Fitting a minibinder to the N-terminal domain of RsbRD

A phenylalanine sits in a loop of this target, offering a binder an aromatic ring to rest against. Beyond it, helices present patches of hydrophobic surface bordered by glutamates and arginines. The target is the N-terminal domain of the bacterial RsbT co-antagonist protein RsbRD, and the binder is a three-helix protein of 83 residues. All structures and binding outcomes here are computed predictions, and none is an experimental measurement.

Target sequence: MELPIYEVLQRNEQHILAEWRSKVFSQVPHVSLSGSTSKSQFTDPISYNIEKDTAVIFKWLIKNADDKDLAEALEEICRLRAVQNSKPSEALGFIWALKQVIHQLLANQKIISSNADGLIDVDERIDEIARQSFDFYCACRAQIYELTVNEIKRMYGRDAG

Starting binder: SSEEDIDRTARDIAAFLDRAFEQDPGLALRYLIFLMYQASKEVAKYPPDSPEGRFARELLEFLKEAYTEYYRRALAEARRARR

Co-folded model of the target and the binder:
Amino acid sequence: MELPIYEVLQRNEQHILAEWRSKVFSQVPHVSLSGSTSKSQFTDPISYNIEKDTAVIFKWLIKNADDKDLAEALEEICRLRAVQNSKPSEALGFIWALKQVIHQLLANQKIISSNADGLIDVDERIDEIARQSFDFYCACRAQIYELTVNEIKRMYGRDAG
Amino acid sequence: SSEEDIDRTARDIAAFLDRAFEQDPGLALRYLIFLMYQASKEVAKYPPDSPEGRFARELLEFLKEAYTEYYRRALAEARRARR
Repeated sequence: MELPIYEVLQRNEQHILAEWRSKVFSQVPHVSLSGSTSKSQFTDPISYNIEKDTAVIFKWLIKNADDKDLAEALEEICRLRAVQNSKPSEALGFIWALKQVIHQLLANQKIISSNADGLIDVDERIDEIARQSFDFYCACRAQIYELTVNEIKRMYGRDAG
Repeated sequence: SSEEDIDRTARDIAAFLDRAFEQDPGLALRYLIFLMYQASKEVAKYPPDSPEGRFARELLEFLKEAYTEYYRRALAEARRARR
């Protein structure tokens, strides 16, 4: 028998995404969220990437995307968070926000106890998201530093010793 | 036209970076690194002589030049703050 919690999550996808995105955007520096006249990954990179990646991560959570889709989305959102935050606990806050939104939804509908086994399964999938995100965040911090050093070398033409 | 598109995109990027810089010069520089990474992915994705490939390469060059400018501004701000 398919776990009923996944049907609940799927029915509430747009609501969960809206609540989750609201929490994620509240964690972004205010000045970084500007209404550009042109909406693209270059002119509005925060909104573009958050909206795209949260959709993919949620689809994976409810078993509607594959592991490659998850890894790509997590690499992208963690790179954005690594740019915005040096503190991992703040940068990875989007994961806790997702868990919080889902648990609050089930509590509001008074279906936590009837979905207890399913919620354990969902929380294990959220833990997998957290494990991959930690690794991506750390790798992205290192890459940002390396790219910064390379741009400084390019600007000044220094010999690499 | 594609040239108008790059100019409009560059102006919108510059406006975004100016707002980030006003808050935190380091944030603007880190966003520039992020944007250069994204542009590099677009360059790798398309044939070099395609419209998309040419746009991505022009954008990447704009971003590298912008990094130089914003880095110099950030250094000047840091020197003033330490006086």

At the outset, the binder's first helix lies along the target's Phe42 loop, its second runs from there past Val83 to Leu147, and its third meets Glu151 and Met155. Each trial mutates the baseline, meaning the highest-ranking design up to that point, and is judged against it.

Trial 1 makes Y31A in the second helix, and it ranks far lower. The binder's Tyr31 lies against the target's Ile46 and Val83 and hydrogen-bonds to Gln84. Alanine has neither the ring nor the hydroxyl, and the complex can no longer be modelled reliably, which suggests that this tyrosine is an anchor.

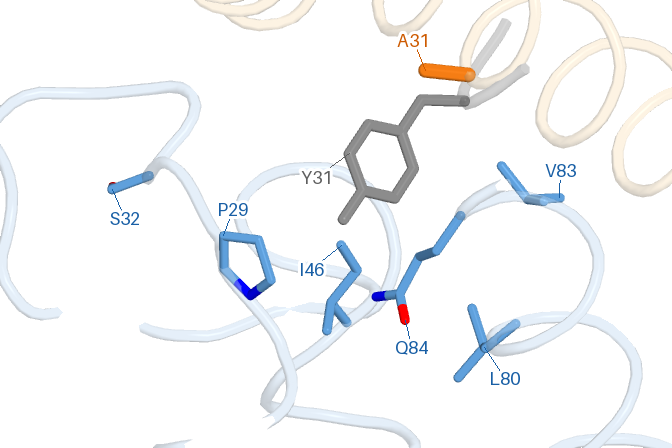
Y31A near the target's Ile46, Val83 and Gln84, with the old side chain gray, the new one orange and target residues blue. Only one of the repeated predictions is pictured each time, with dashes for its possible hydrogen bonds; the text counts only contacts that most of the models share.

Trial 2, A20V+R30F+A39I+K41N, ranks far lower, with no dependable placement of the binder. Phenylalanine cannot reproduce binder Arg30's hydrogen bond to the target's Val83 backbone, and asparagine cannot replace binder Lys41's salt bridge to the target's Glu76. The two alanines also grow, one right beside the target's Phe42. Any of these could be responsible.

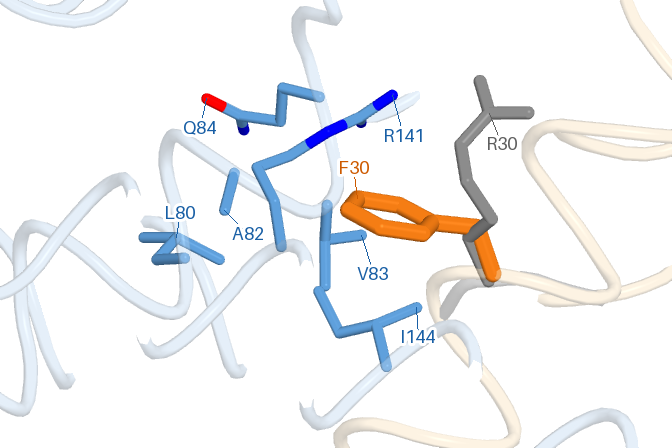
R30F near the target's Val83, Gln84 and Ile144, with the variant laid onto the earlier design's pose.

With D12E+Y67R, trial 3 ranks higher and becomes the baseline. In the binder's first helix, the longer Glu12 keeps the hydrogen bond to the target's Ser36 and fits more closely against it. In the third, Arg67 gives up the tyrosine's contact with the target's Met155 but forms a salt bridge to Glu151. Binder Lys64 lets go of the target's Arg154, which is also uncomfortably near the new positive charge. Either mutation could supply the gain.

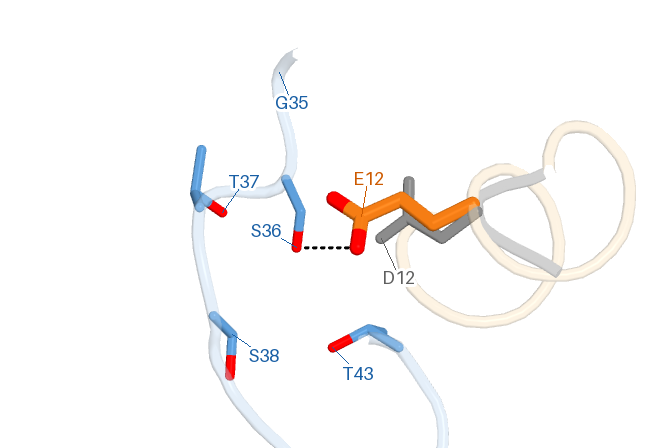
D12E beside the target's Ser36, Ser38 and Thr43.

Trial 4 tries L75K in the third helix and ranks about level, so leucine stays. The binder's Leu75 touches the target's Met155, whereas lysine finds no lasting partner. That hydrophobic contact seems to count for little here.

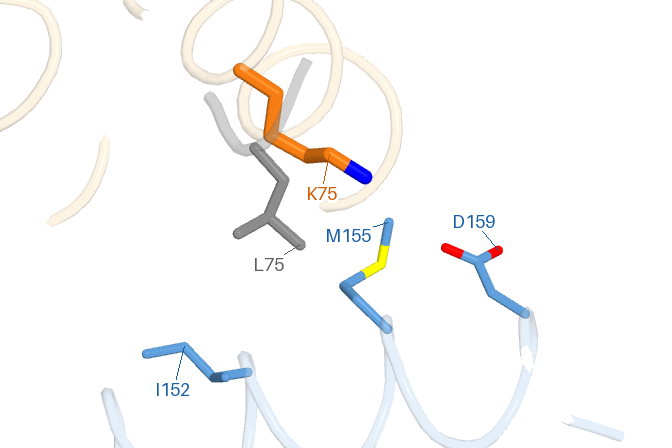
L75K near the target's Ile152, Met155 and Asp159.

L35M, in trial 5, ranks lower. From the second helix, the binder's Leu35 sits against the target's Phe42 and Pro45, and methionine only grazes them. Both side chains are hydrophobic, so the likely difference is shape, with the branched leucine filling this corner better than a flexible, linear chain.

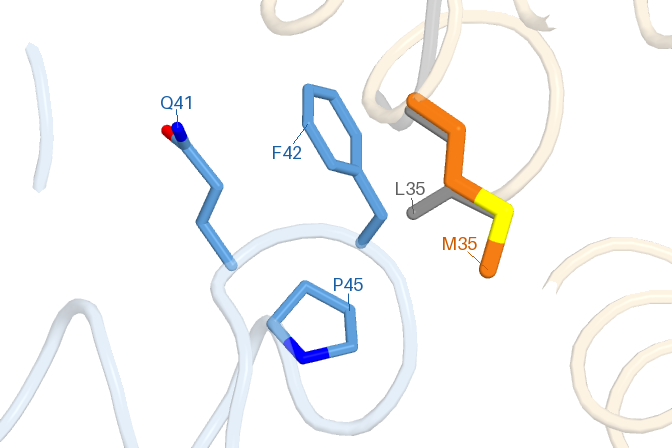
L35M beside the target's Gln41, Phe42 and Pro45.

In trial 6, F34L leaves the ranking essentially unchanged and is not adopted. The binder's Phe34 reaches the target's Asn49, Arg79, Leu80 and Val83, while leucine keeps only Arg79. Binder Arg30 picks up the target's Asn85, which may compensate, but the ring appears dispensable despite all it touches.

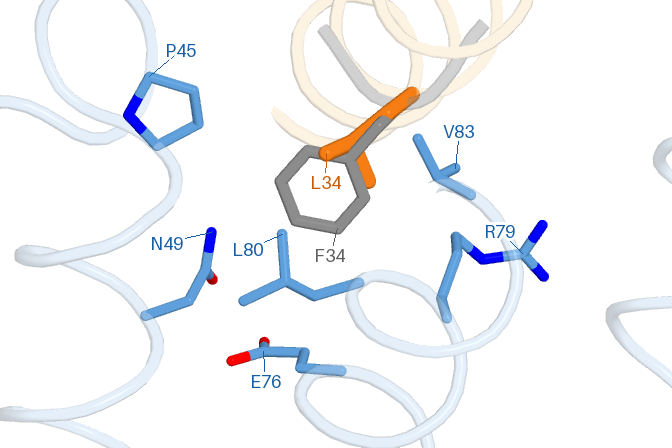
F34L among the target's Asn49, Arg79, Leu80 and Val83.

Trial 7 combines E12Q+F16M+K41E+Y71F and ranks lower. Binder Gln12 loses the hydrogen bond to the target's Ser36, and Glu41 puts a negative charge where lysine paired with the target's Glu76. Binder Met16 still meets the target's Leu33, and Phe71 remains against Glu151 and Met155. The lost polar interactions are the natural suspects, though neither is tested alone.

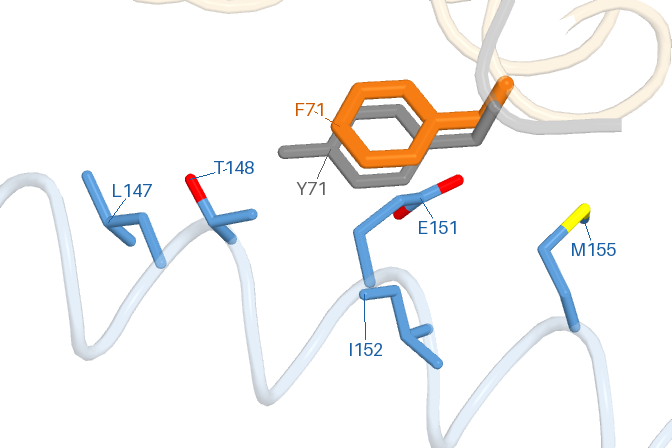
Y71F near the target's Thr148, Glu151, Ile152 and Met155.

The baseline moves in trial 8, where I33F+F34L+Y71R+R83Q ranks higher. Binder Phe33 spreads over the target's Ile144 and Leu147 and extends to Gln143, a surface that should suit a broad ring. Binder Arg71 takes over the salt bridge to the target's Glu151 from Arg67, inheriting its proximity to Arg154. Leu34 was neutral alone, and binder position 83 has no regular partner either way. The binder's Phe33 and Arg71 are thus plausible contributors, but their shares are unknown.

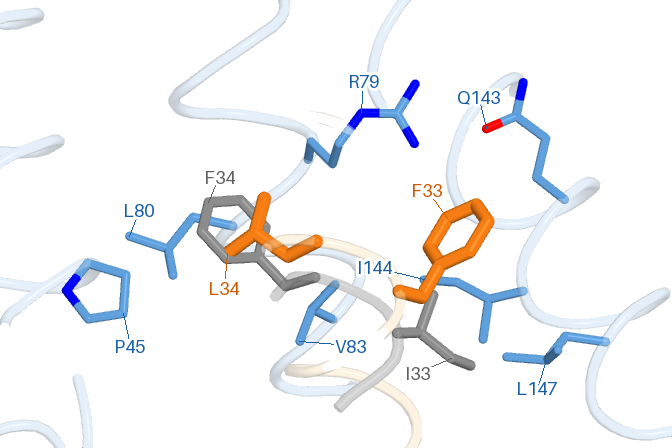
F34L and I33F near the target's Arg79, Val83, Gln143, Ile144 and Leu147.

Trial 9, R19N+A20G+R30Q+R82K, ranks far lower and yields no trustworthy complex. Binder residues 19, 20 and 82 only brush the target, but Arg30 lies along the target's Val83, Asn85 and Ile144 while bonding to the Val83 backbone. The shorter glutamine may not span that distance, and glycine may loosen the first helix. As in trial 2, Arg30 is implicated without being isolated.

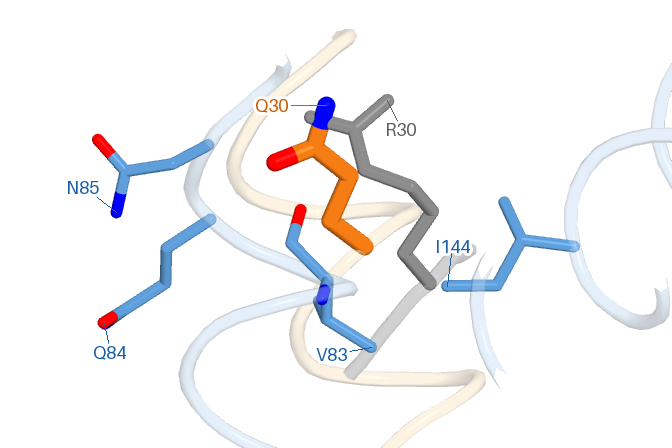
R30Q beside the target's Val83, Asn85 and Ile144.

I13V+Q38S ranks higher in trial 10, and both mutations are carried forward. Each shortens a binder side chain next to the target's Phe42. Val13 keeps that contact and also meets the target's Thr43, while Ser38 stays against the ring but gives up Gln41 and a hydrogen bond to Asn49. Binder Leu34 now reaches the target's Leu80. Perhaps less bulk lets the helices settle around the loop, outweighing the lost bond.

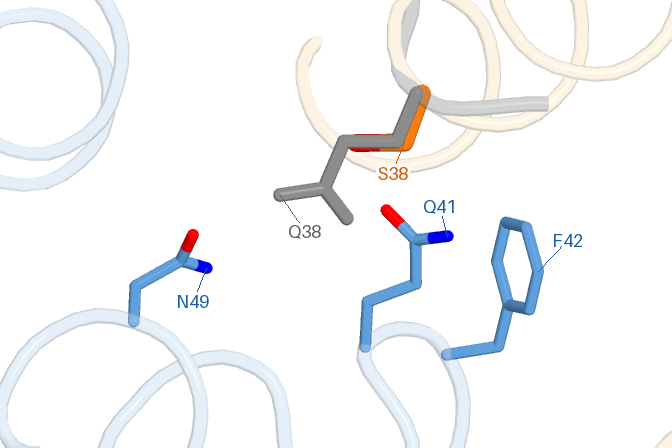
Q38S near the target's Gln41, Phe42 and Asn49.

Trial 11 introduces E12Y+L35E, which ranks far lower. The binder's position is now too uncertain to read contacts from. Tyrosine adds bulk beside the target's Thr43, and glutamate puts a charge where binder Leu35 meets the target's Phe42 and Pro45. Burying that charge would be costly, and even methionine was a poorer fit there, but the tyrosine may share the blame.

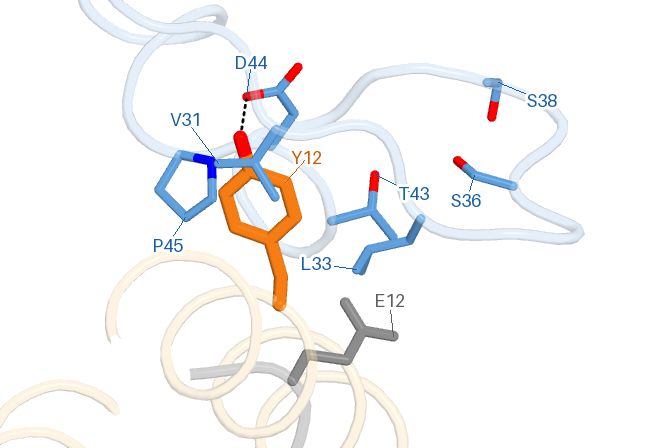
E12Y near the target's Leu33, Ser36 and Thr43.

On its own, G26M ranks higher in trial 12 and joins the baseline. Glycine, early in the binder's second helix, has no side chain to offer. Methionine reaches across to the target's Thr148, Glu151 and Met155, and binder Ala74 also comes against Met155. The gain belongs to this mutation, probably because it covers unused surface, and it may steady the helix too.

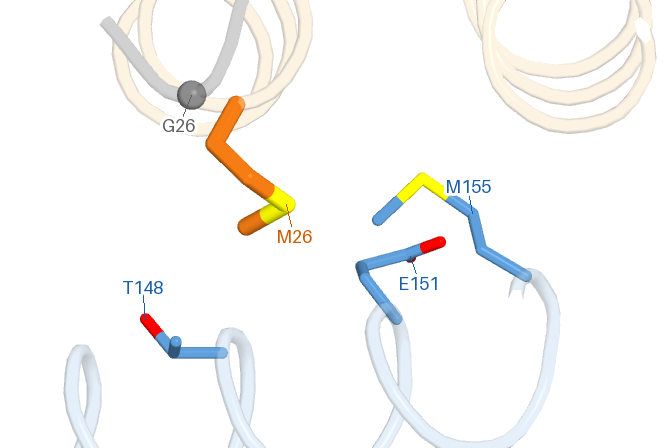
G26M beside the target's Thr148, Glu151 and Met155.

For R8Q+F33I+Y37G+L75K, in trial 13, the ranking is lower. Binder Ile33 retains the target's Leu147 but not Gln143 or Ile144. Gly37 abandons the tyrosine's hydrogen bond to the target's Glu75 and its contact with Arg79, and binder Lys41 loses its salt bridge to Glu76. Binder position 8 remains off the interface and Lys75 still touches the target's Met155, so losing the second-helix rings is the likelier cause.

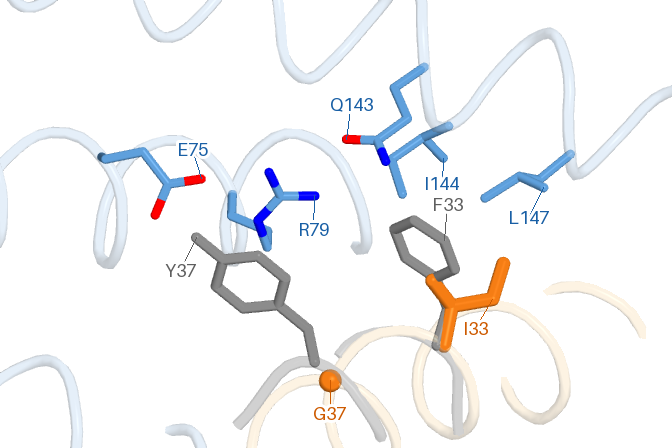
F33I and Y37G near the target's Glu75, Arg79, Ile144 and Leu147.

Y31S ranks far lower in trial 14. In this baseline the binder's Tyr31 hydrogen-bonds to the target's His30 and Gln84, with its ring among Leu33, Ile46 and Val83. Serine scarcely reaches Val83, and binder Phe16, Arg19 and Met26 lose contacts as well. A hydroxyl seems of little use without the ring that positions it.

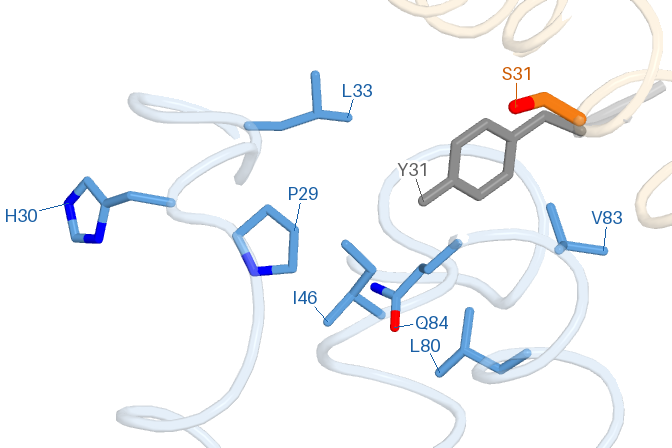
Y31S among the target's His30, Leu33, Ile46, Val83 and Gln84.

Trial 15 makes V13F, and the design ranks far lower. The new ring still touches the target's Phe42, but binder Leu35 loses its hold on that residue. Binder Arg19's bond to the target's Leu33 backbone also goes, as does binder Phe33's contact with Gln143. Valine and isoleucine both fit here, so phenylalanine probably wedges the surfaces apart.

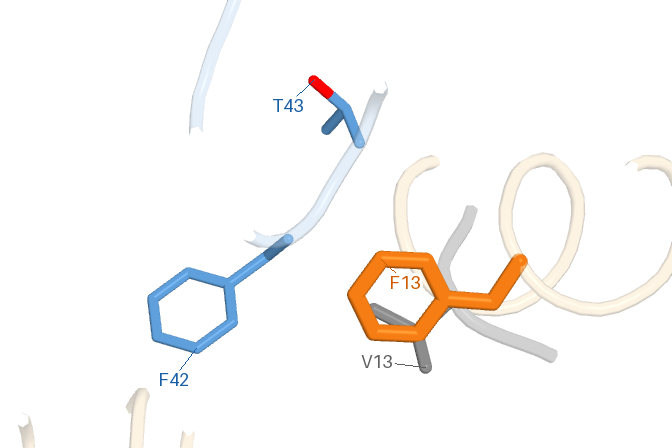
V13F beside the target's Phe42 and Thr43.

Trial 16, Y31L+L35F, ranks far lower, and no credible binding arrangement emerges. Leucine at binder position 31 cannot hydrogen-bond to the target's His30 or Gln84, and phenylalanine at 35 may crowd the target's Phe42 and Pro45. Both positions have already proved sensitive, and either could account for the result.

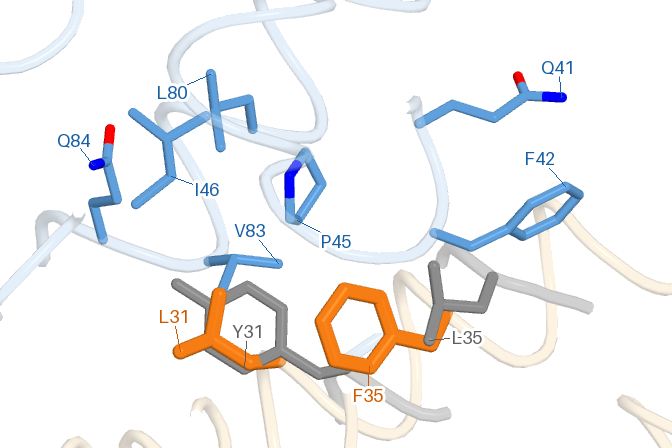
Y31L and L35F near the target's Phe42, Pro45, Ile46 and Val83.

With Y31L+E42D, trial 17 ranks far lower. Of the tyrosine's partners, binder Leu31 keeps only the target's Val83. Binder Asp42 gains a hydrogen bond to the target's Gln41, which the glutamate merely skimmed. The drop most likely comes from position 31, in keeping with the alanine and serine variants.

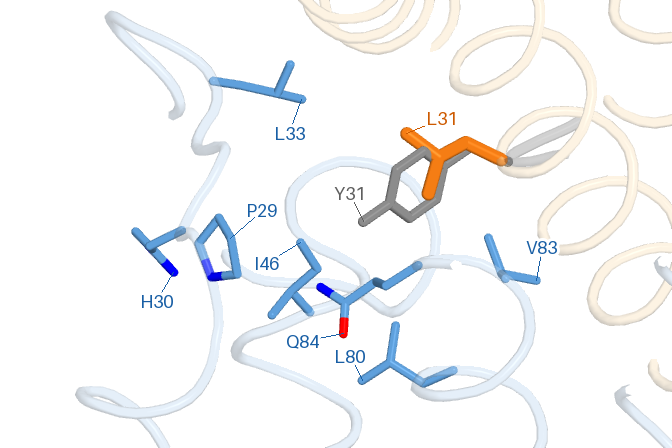
Y31L among the target's His30, Ile46, Val83 and Gln84.

The best design overall comes from trial 12 and carries D12E+I13V+G26M+I33F+F34L+Q38S+Y67R+Y71R+R83Q. It ranks far higher than the starting binder, and its interface is predicted with confidence.

Final binder: SSEEDIDRTAREVAAFLDRAFEQDPMLALRYLFLLMYSASKEVAKYPPDSPEGRFARELLEFLKEARTEYRRRALAEARRARQ

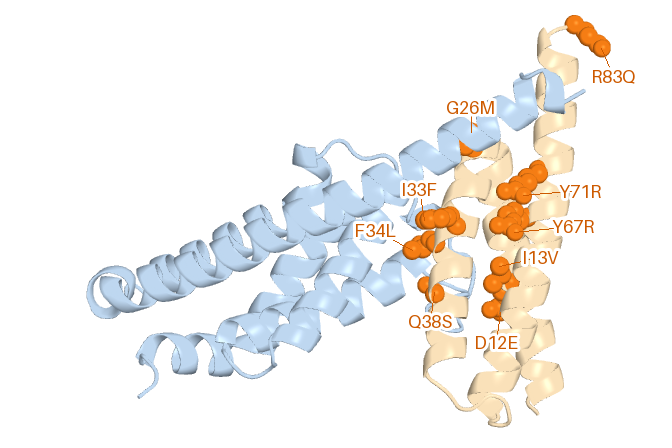
The whole final complex, with the target pale blue, the binder pale orange and side chains that differ from the start as orange spheres.

Above all, the predictions favor tyrosine at binder position 31, with its ring against the target's Leu33, Ile46 and Val83 and its hydroxyl bonded to His30 and Gln84. Around the target's Phe42 they favor modest side chains: leucine at binder position 35, valine at 13 and, less certainly, serine at 38. Methionine at binder position 26 improves the predicted binding, apparently by covering the target's Thr148, Glu151 and Met155.

Evidence from combined mutations also supports keeping binder Arg30 at the target's Val83 backbone, Phe33 over Ile144 and Leu147, and Tyr37 by Glu75 and Arg79. It likewise favors binder Glu12 beside the target's Ser36, and positive charges from binder Lys41 and Arg71 facing the target's Glu72, Glu76 and Glu151. Binder positions 34 and 75 look more forgiving. The predictions argue against shrinking the binder's Tyr31, putting a ring at 13, replacing Leu35, or turning an acidic side chain toward the target's Glu76.